Designing a nanobody against a bacterial FeoA domain protein

The site on this bacterial FeoA domain protein mixes exposed hydrophobic side chains with charged and polar groups, spread over helices, strands and loops. A binder has to cover the greasy parts while finding partners for the polar atoms it takes out of water.

Target sequence: MQLDKASRGQVVKITEIPNDRVRIQAIRFGLSEGAVVTCREVVPAGPVVVTRNKQEIAIGRNLAKTISVEPC

Starting nanobody: DVQLVESGGGLVQAGGSLRLSCAASGFTFSNYIMYWGRQAPGKGREWVSGISADGSETAYASSVKGRFTISRDNAKNTLYLQMNNLKPEDTALYYCARFPDDDYIVANIEELHWGQGTQVTVSS

Here is the predicted structure of the unmutated complex.
């Protein structure tokens, strides 16, 4: 499923970030393929907020639509 | 300098109404998705409502849907939250925030440009 479809409180693992520019941007925040994150907030019409290593990371909706995840 | 200044909070009885304003400056307001959030005593931060840059899409947390209305006036660089039928559980510090771009990642959400907030207190 795509990251923008995750529910509040859902734990997911990133399986694919297909765009190289997005992948480089995400790696700087520890968001790489295989990373496990918790969806903290789903902002309607806005970003997806995830938690990793106690860091809150807000991801723009268009970027979140391109990131593949699977439920953990 | 980017500034977001919230106003319109106060003490109100349950069932009452308030209209919050967020005055924006230092950036092209019409290019940004805008949000209202709140932090209630004993709870973590909660996103309340969001509105697209042109105002054509709005969305609400289930706890406020049907009672709160988000709007924006891009000519006045101002974001609004009309709050109706207020309940004691709506008591919180209300703040506005912008998100820089749908193609952008922000590492620490607390580092977004937020206003300092306006207190809303609903008594029974």
């Amino acid at each position: 499923m795509q990251l923008d479809k995750a529910s509040r409180g859902q734990v997911v693992k990133i399986t694919e970030i297909p765009n190289d520019r997005v992948r480089i941007q995400a790696i700087r925040f520890g968001l790489s393929e295989g990373a496990v994150v918790t969806c903290r907030e789903v902002v309607p019409a806005g970003p997806v907020v995830v938690t990793r290593n106690k860091q809150e990371i807000a991801i723009g909706r268009n970027l979140a639509k391109t990131i593949s995840v699977e439920p953990c | 300098d980017v500034q977001l200044v919230e106003s319109g909070g106060g003490l109100v009885q349950a069932g009452g109404s308030l209209r919050l304003s967020c005055a924006a400056s230092g950036f092209t307001f019409s290019n940004y998705i805008m949000y209202w959030g709140r932090q209630a005593p004993g709870k973590g931060r909660e996103w309340v409502s969001g509105i697209s840059a042109d105002g054509s899409e709005t969305a609400y947390a289930s706890s406020v849907k049907g009672r709160f209305t988000i709007s924006r006036d891009n000519a006045k660089n101002t974001l609004y939250l009309q709050m109706n039928n207020l309940k004691p559980e709506d008591t919180a510090l209300y703040y506005c925030a912008r998100f820089p771009d749908d193609d952008y990642i922000v590492a620490n959400i607390e580092e977004l440009h937020w206003g300092q907030g306006t207190q809303v207190t609903v008594s029974s």

All structures and outcomes here are computed rather than measured. Numbering is sequential along each chain and follows no antibody scheme. At each step a script makes swaps in the parent sequence, the best design so far.

At the start, CDR3 makes most of the contact. Binder I105 sits among target Q25, A26, F29, I59 and L63, and binder F99 lies against target P47, A58 and G60. Binder Y104, V106 and I109 form backbone hydrogen bonds with target G60, A58 and E56, respectively. Outside that loop, binder Y35 and W47 cover target V43.

Step 1. After F99I, D103F, I105S and N108I, the binder is predicted to hold the target more loosely than the parent sequence does. The variant cannot be placed reliably. Shrinking binder F99 and making I105 small and polar probably removes hydrophobic contact, though no swap is isolated.

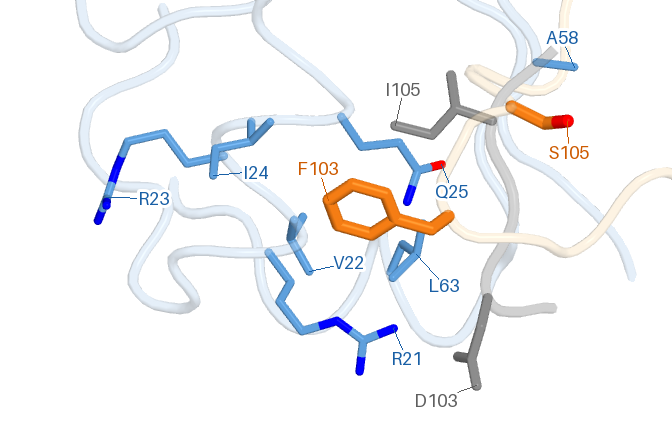
I105S and D103F laid onto the earlier pose near target V22, Q25 and L63, with old side chains gray, new ones orange and target residues blue. Dashes in these pictures mark polar contacts in a single prediction; the description keeps to bonds found in a majority of the models.

Step 2. Introduced into the parent sequence, D102T and D103W produce a loss in predicted binding. Binder D102 rests against target N62 in the parent, while D103 only grazes that helix. Losing both acids or adding tryptophan's bulk may be responsible, but there is no dependable pose to check.

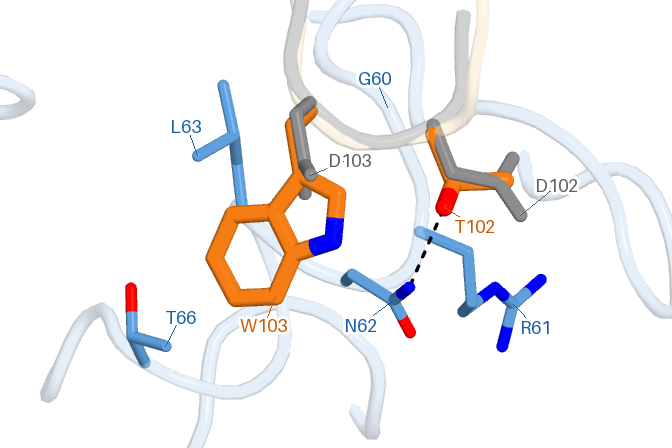
D102T and D103W near target R61, N62 and L63.

Step 3. The I33N, Y104T, A107R and N108Y variant is predicted to bind better than the parent sequence, and replaces it. Where binder N108 only brushes target E56, the larger Y108 lies across target V49, E56 and A58, taking over the backbone bond to E56 from binder I109. Binder R107 keeps contact with target F29 and hydrogen-bonds to Q55, binder T104 adds a bond to target Q25, and binder N33 stays peripheral. Broader strand coverage and new polar contacts plausibly share the credit.

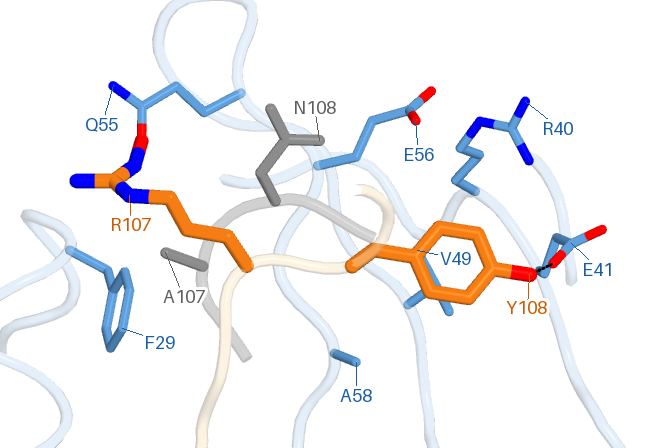
N108Y and A107R beside target F29, V49, Q55 and E56.

Step 4. With D103K, V106Y and R107G, the modelled grip is looser than that of the parent sequence. The pose changes, and the three binder positions lose their hydrogen bonds to target N62, A58 and Q55, respectively. Binder Y106 now meets target N62, which suggests that the loop has slipped from its strand pairing.

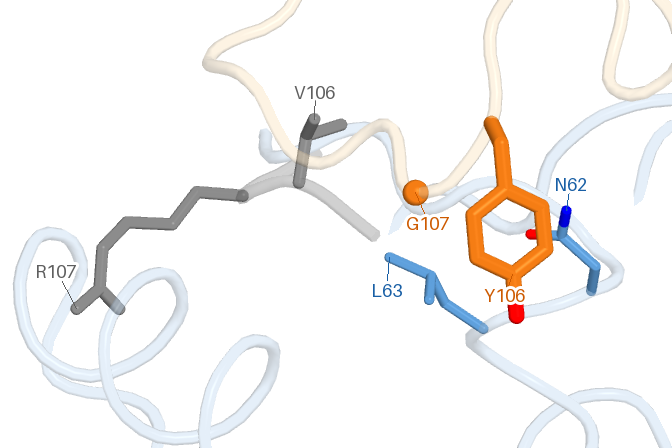
R107G and V106Y near target N62 and L63, with the old binder laid onto the new pose.

Step 5. In the parent sequence, S52D, E111G and L112F produce a large gain in predicted binding, and all are carried forward. None of the old side chains has a steady contact. Binder F112 now rests on target P47, a favorable pairing of aromatic and proline rings. Binder D52 brings a negative charge just within reach of target R61, while binder G111 stays off the interface. Both ring and charge may contribute.

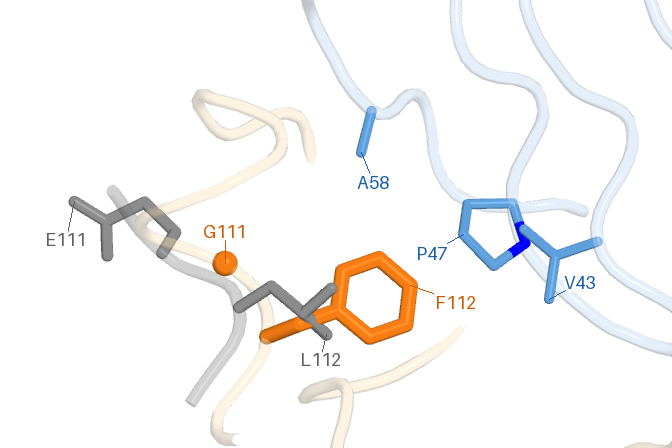
L112F and E111G with target V43, P47 and A58.

Step 6. The G50Y, I105D and Y108R variant is computed to bind far worse than the parent sequence. No trustworthy pose emerges. Binder D105 would put a charge among target A26, F29, I59 and L63, where shedding its water should be costly. Losing the ring at binder 108 or crowding position 50 could add to that.

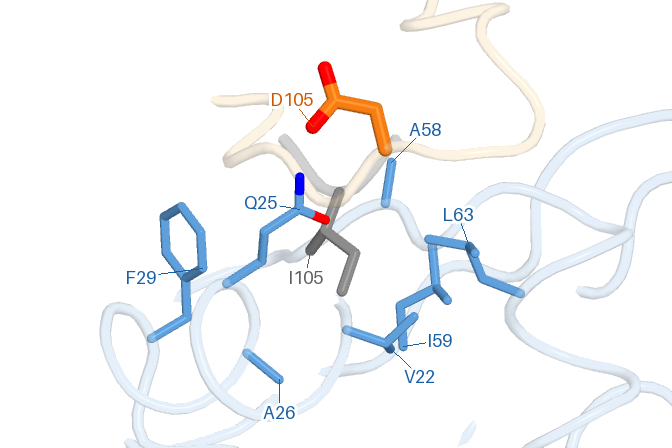
I105D among target Q25, A26, F29, I59 and L63.

Step 7. After D102E, D103G, R107A and Y108N, the binder is expected to hold on far more loosely. In the parent, binder D102 forms a salt bridge with target R61 and backbone bonds with R61 through L63. Glutamate keeps the charge but loses the bridge, suggesting that length matters. Binder G103 also gives up the bond to target N62, whereas binder A107 remains marginal and N108 keeps the backbone pairing.

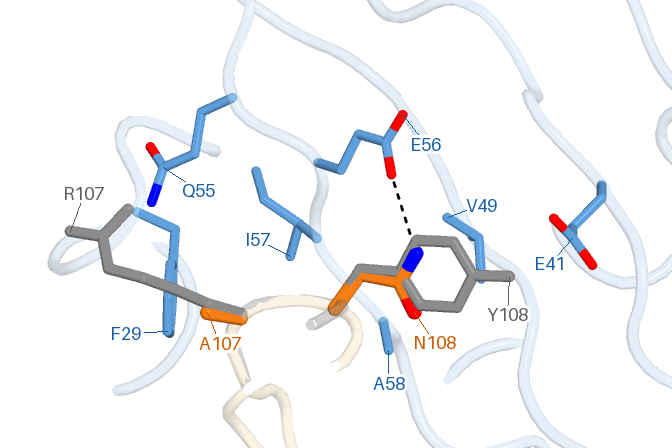
Y108N and R107A beside target F29, V49, Q55 and E56.

Step 8. Introducing G50A, I51Y and D102T produces a large loss in predicted binding. Binder positions 50 and 51 have little target contact before or after. Binder T102 hydrogen-bonds to target N62 but, being neutral, cannot keep the salt bridge with target R61. That is the likeliest visible cause, although the bulkier CDR2 residues might also disturb the nanobody itself.

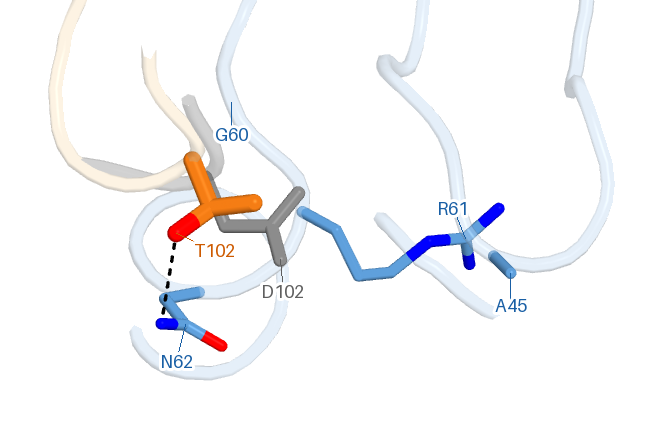
D102T near target G60, R61 and N62.

Step 9. Set against the parent sequence, the T104D and I105S variant has far worse predicted binding. Serine loses the packing of binder I105 against target F29 and its neighbors. The backbone bond to target G60 shifts from binder 104 to 105, and binder D102 loses its salt bridge. The isoleucine may therefore keep the loop in register as well as bury surface.

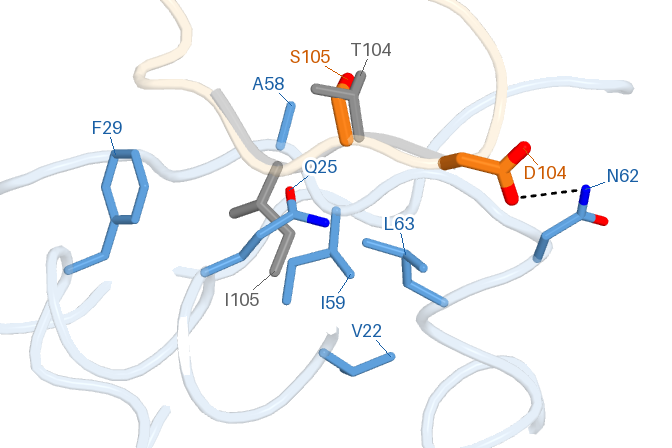
I105S and T104D near target Q25, F29, I59 and N62.

Step 10. After R107G and Y108L, the modelled hold is much looser. Binder R107 has only glancing contacts in this parent, and L108 still meets target V49 and E56, though no longer E41. Farther off, binder W47, A59 and F112 lose contact with target P44, A45 and P47, respectively. A more flexible loop with a smaller side chain may seat the whole binder differently.

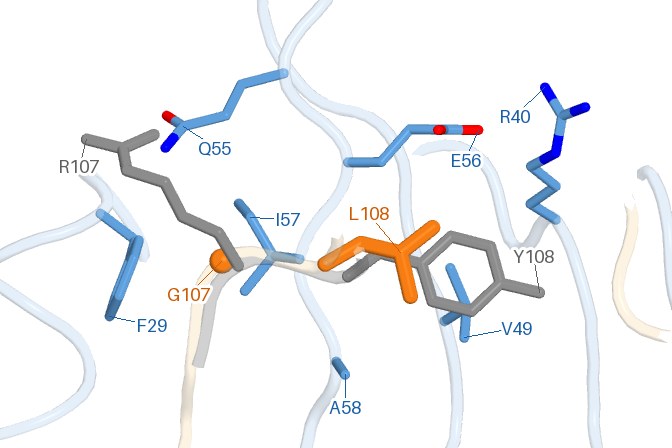
Y108L and R107G beside target F29, V49 and E56.

Step 11. Placed in the parent sequence, D102E and F112L cause a large drop in computed binding. Glutamate again fails to bridge to target R61, and leucine leaves target P47, only skimming A58. Both swaps look conservative, so shape seems to matter beyond charge or hydrophobicity, although their costs cannot be separated.

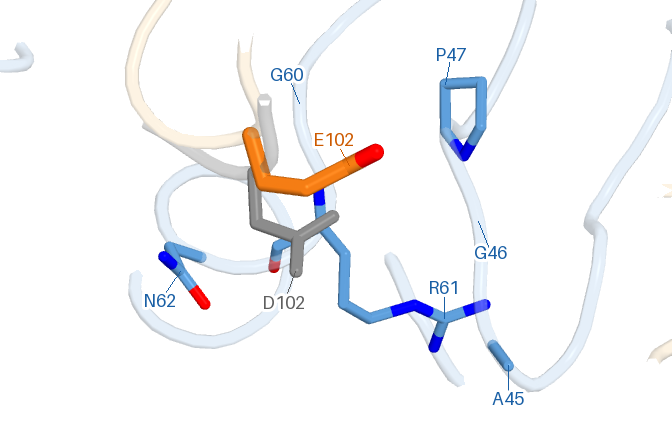
D102E near target G60, R61 and N62.

Step 12. The D101G and E110R variant is predicted to bind better, and becomes the parent sequence. Binder 101 only grazes target G60 either way, and binder 110 has no steady partner. Binder Y35 gains packing against target A45, but the contacts do not really explain the result. Altered loop flexibility or reduced negative charge might.

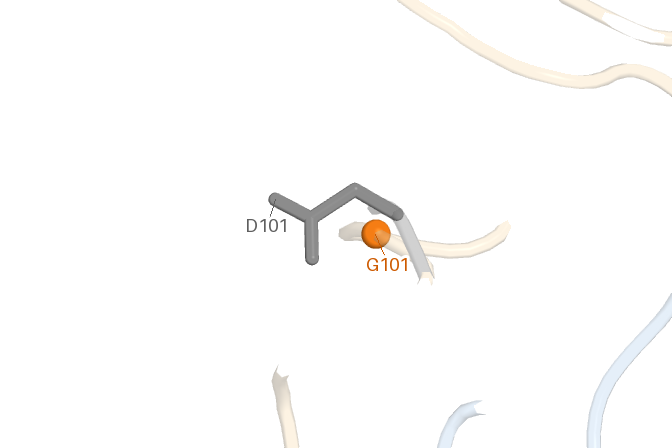
D101G, with no target residue close enough to draw.

Step 13. With A59G, F99K and D103E, the binder is predicted to hold on far more loosely. Its placement is uncertain, so I can argue only from the parent. Lysine would bring a charge to where binder F99 covers target P47, A58 and G60, and glycine removes the methyl group that binder A59 offers target P44 and A45.

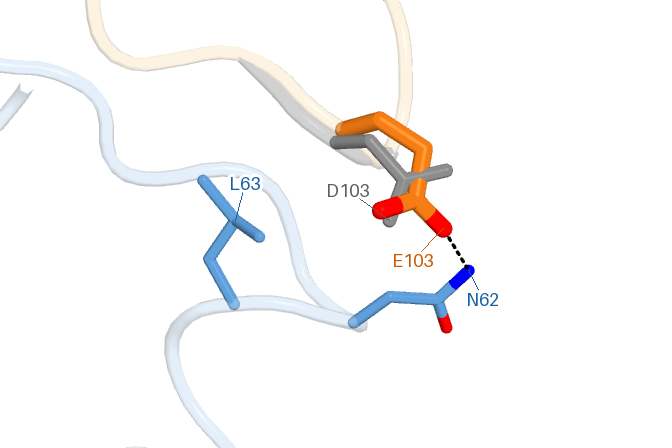
D103E near target N62 and L63.

Step 14. Together, Y35V, D52R, T104E and Y108H produce a large loss in modelled binding. Binder Y35 covers target V43, A45 and G46 and hydrogen-bonds to the A45 backbone, whereas valine hardly reaches the surface. Binder D52 forms a salt bridge with target R61 in this parent, so arginine replaces attraction with probable repulsion. Binder D102 loses its bridge too, and H108 lacks the tyrosine's packing, although it and E104 keep their backbone bonds.

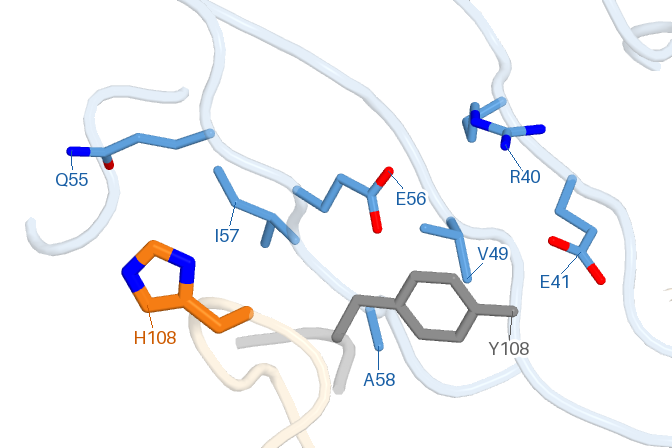
Y108H beside target E41, V49 and E56.

Step 15. The Y35L, E57W, D103E and T104S variant is computed to bind far worse than the parent sequence. Binder E103 and S104 preserve the old contacts, which points toward the other swaps. Binder L35 keeps target V43 but loses A45 and G46. Binder W57 lies against target A45 and R61, apparently a poor exchange for the salt bridge that binder E57 makes with that arginine.

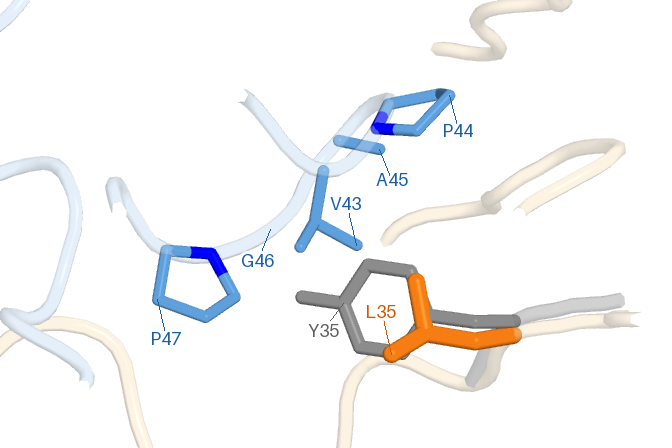
Y35L near target V43, A45 and G46.

Step 16. After D52S, E57D and F112L, the predicted hold is far looser. None of the new side chains keeps a steady contact. Target R61 loses its bridges to binder 52, 57 and even the unchanged D102, while target P47 loses binder F112. Aspartate seems too short at binder 57, just as glutamate seems too long at 102.

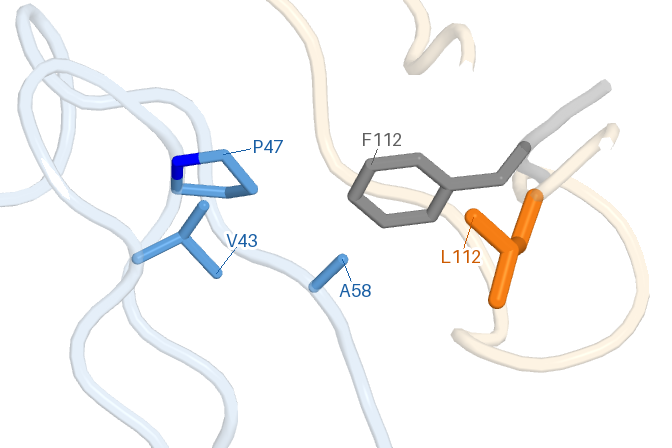
F112L with target V43, P47 and A58.

Step 17. Introduced into the parent sequence, D103V and T104V lower predicted binding. Binder V103 trades the hydrogen bond to target N62 for contacts with target Q25 and L63, and binder V104 keeps its backbone bond. Binder D102 loses its salt bridge, so its polar neighbors may help to position it.

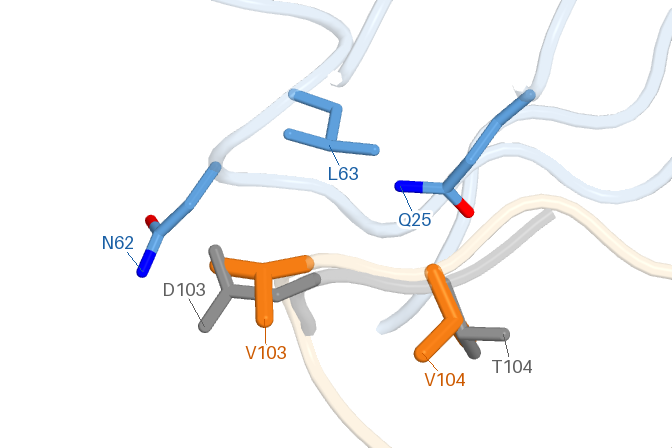
T104V and D103V near target Q25, N62 and L63.

The best design comes from step 12 and carries I33N, S52D, D101G, Y104T, A107R, N108Y, E110R, E111G and L112F. It is predicted to bind far better than the start, with a confidently modelled interface.

Final sequence: DVQLVESGGGLVQAGGSLRLSCAASGFTFSNYNMYWGRQAPGKGREWVSGIDADGSETAYASSVKGRFTISRDNAKNTLYLQMNNLKPEDTALYYCARFPGDDTIVRYIRGFHWGQGTQVTVSS

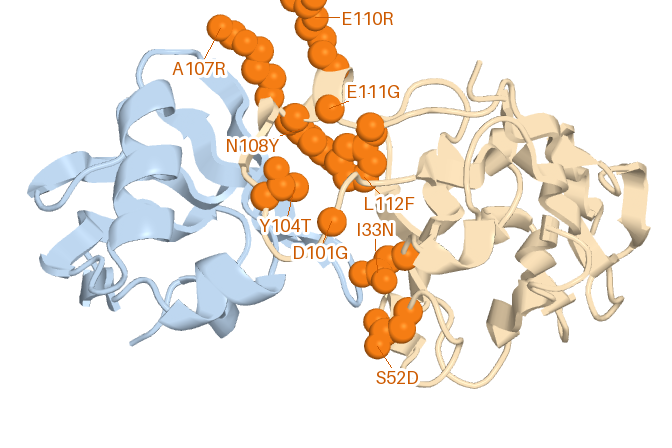
The final complex, with the target pale blue, the binder pale orange and side chains that differ from the start as orange spheres.

The predictions favor a CDR3 whose backbone at 104, 106 and 108 pairs with target G60, A58 and E56, and whose I105 fills the hydrophobic patch around target F29. They favor aromatic rings alongside it: binder F99 and F112 on target P47, binder Y108 on target V49, and binder Y35 and W47 around target V43. Target R61 is best met by acids of suitable reach, binder D52, E57 and D102, with binder D103 hydrogen-bonding to target N62.

They disfavor polar or charged replacements at binder 99 and 105, smaller side chains in place of the rings at 35, 108 and 112, and changes in the charge or length of the acids around target R61. Because every swap is tested in company, each of these preferences remains an inference.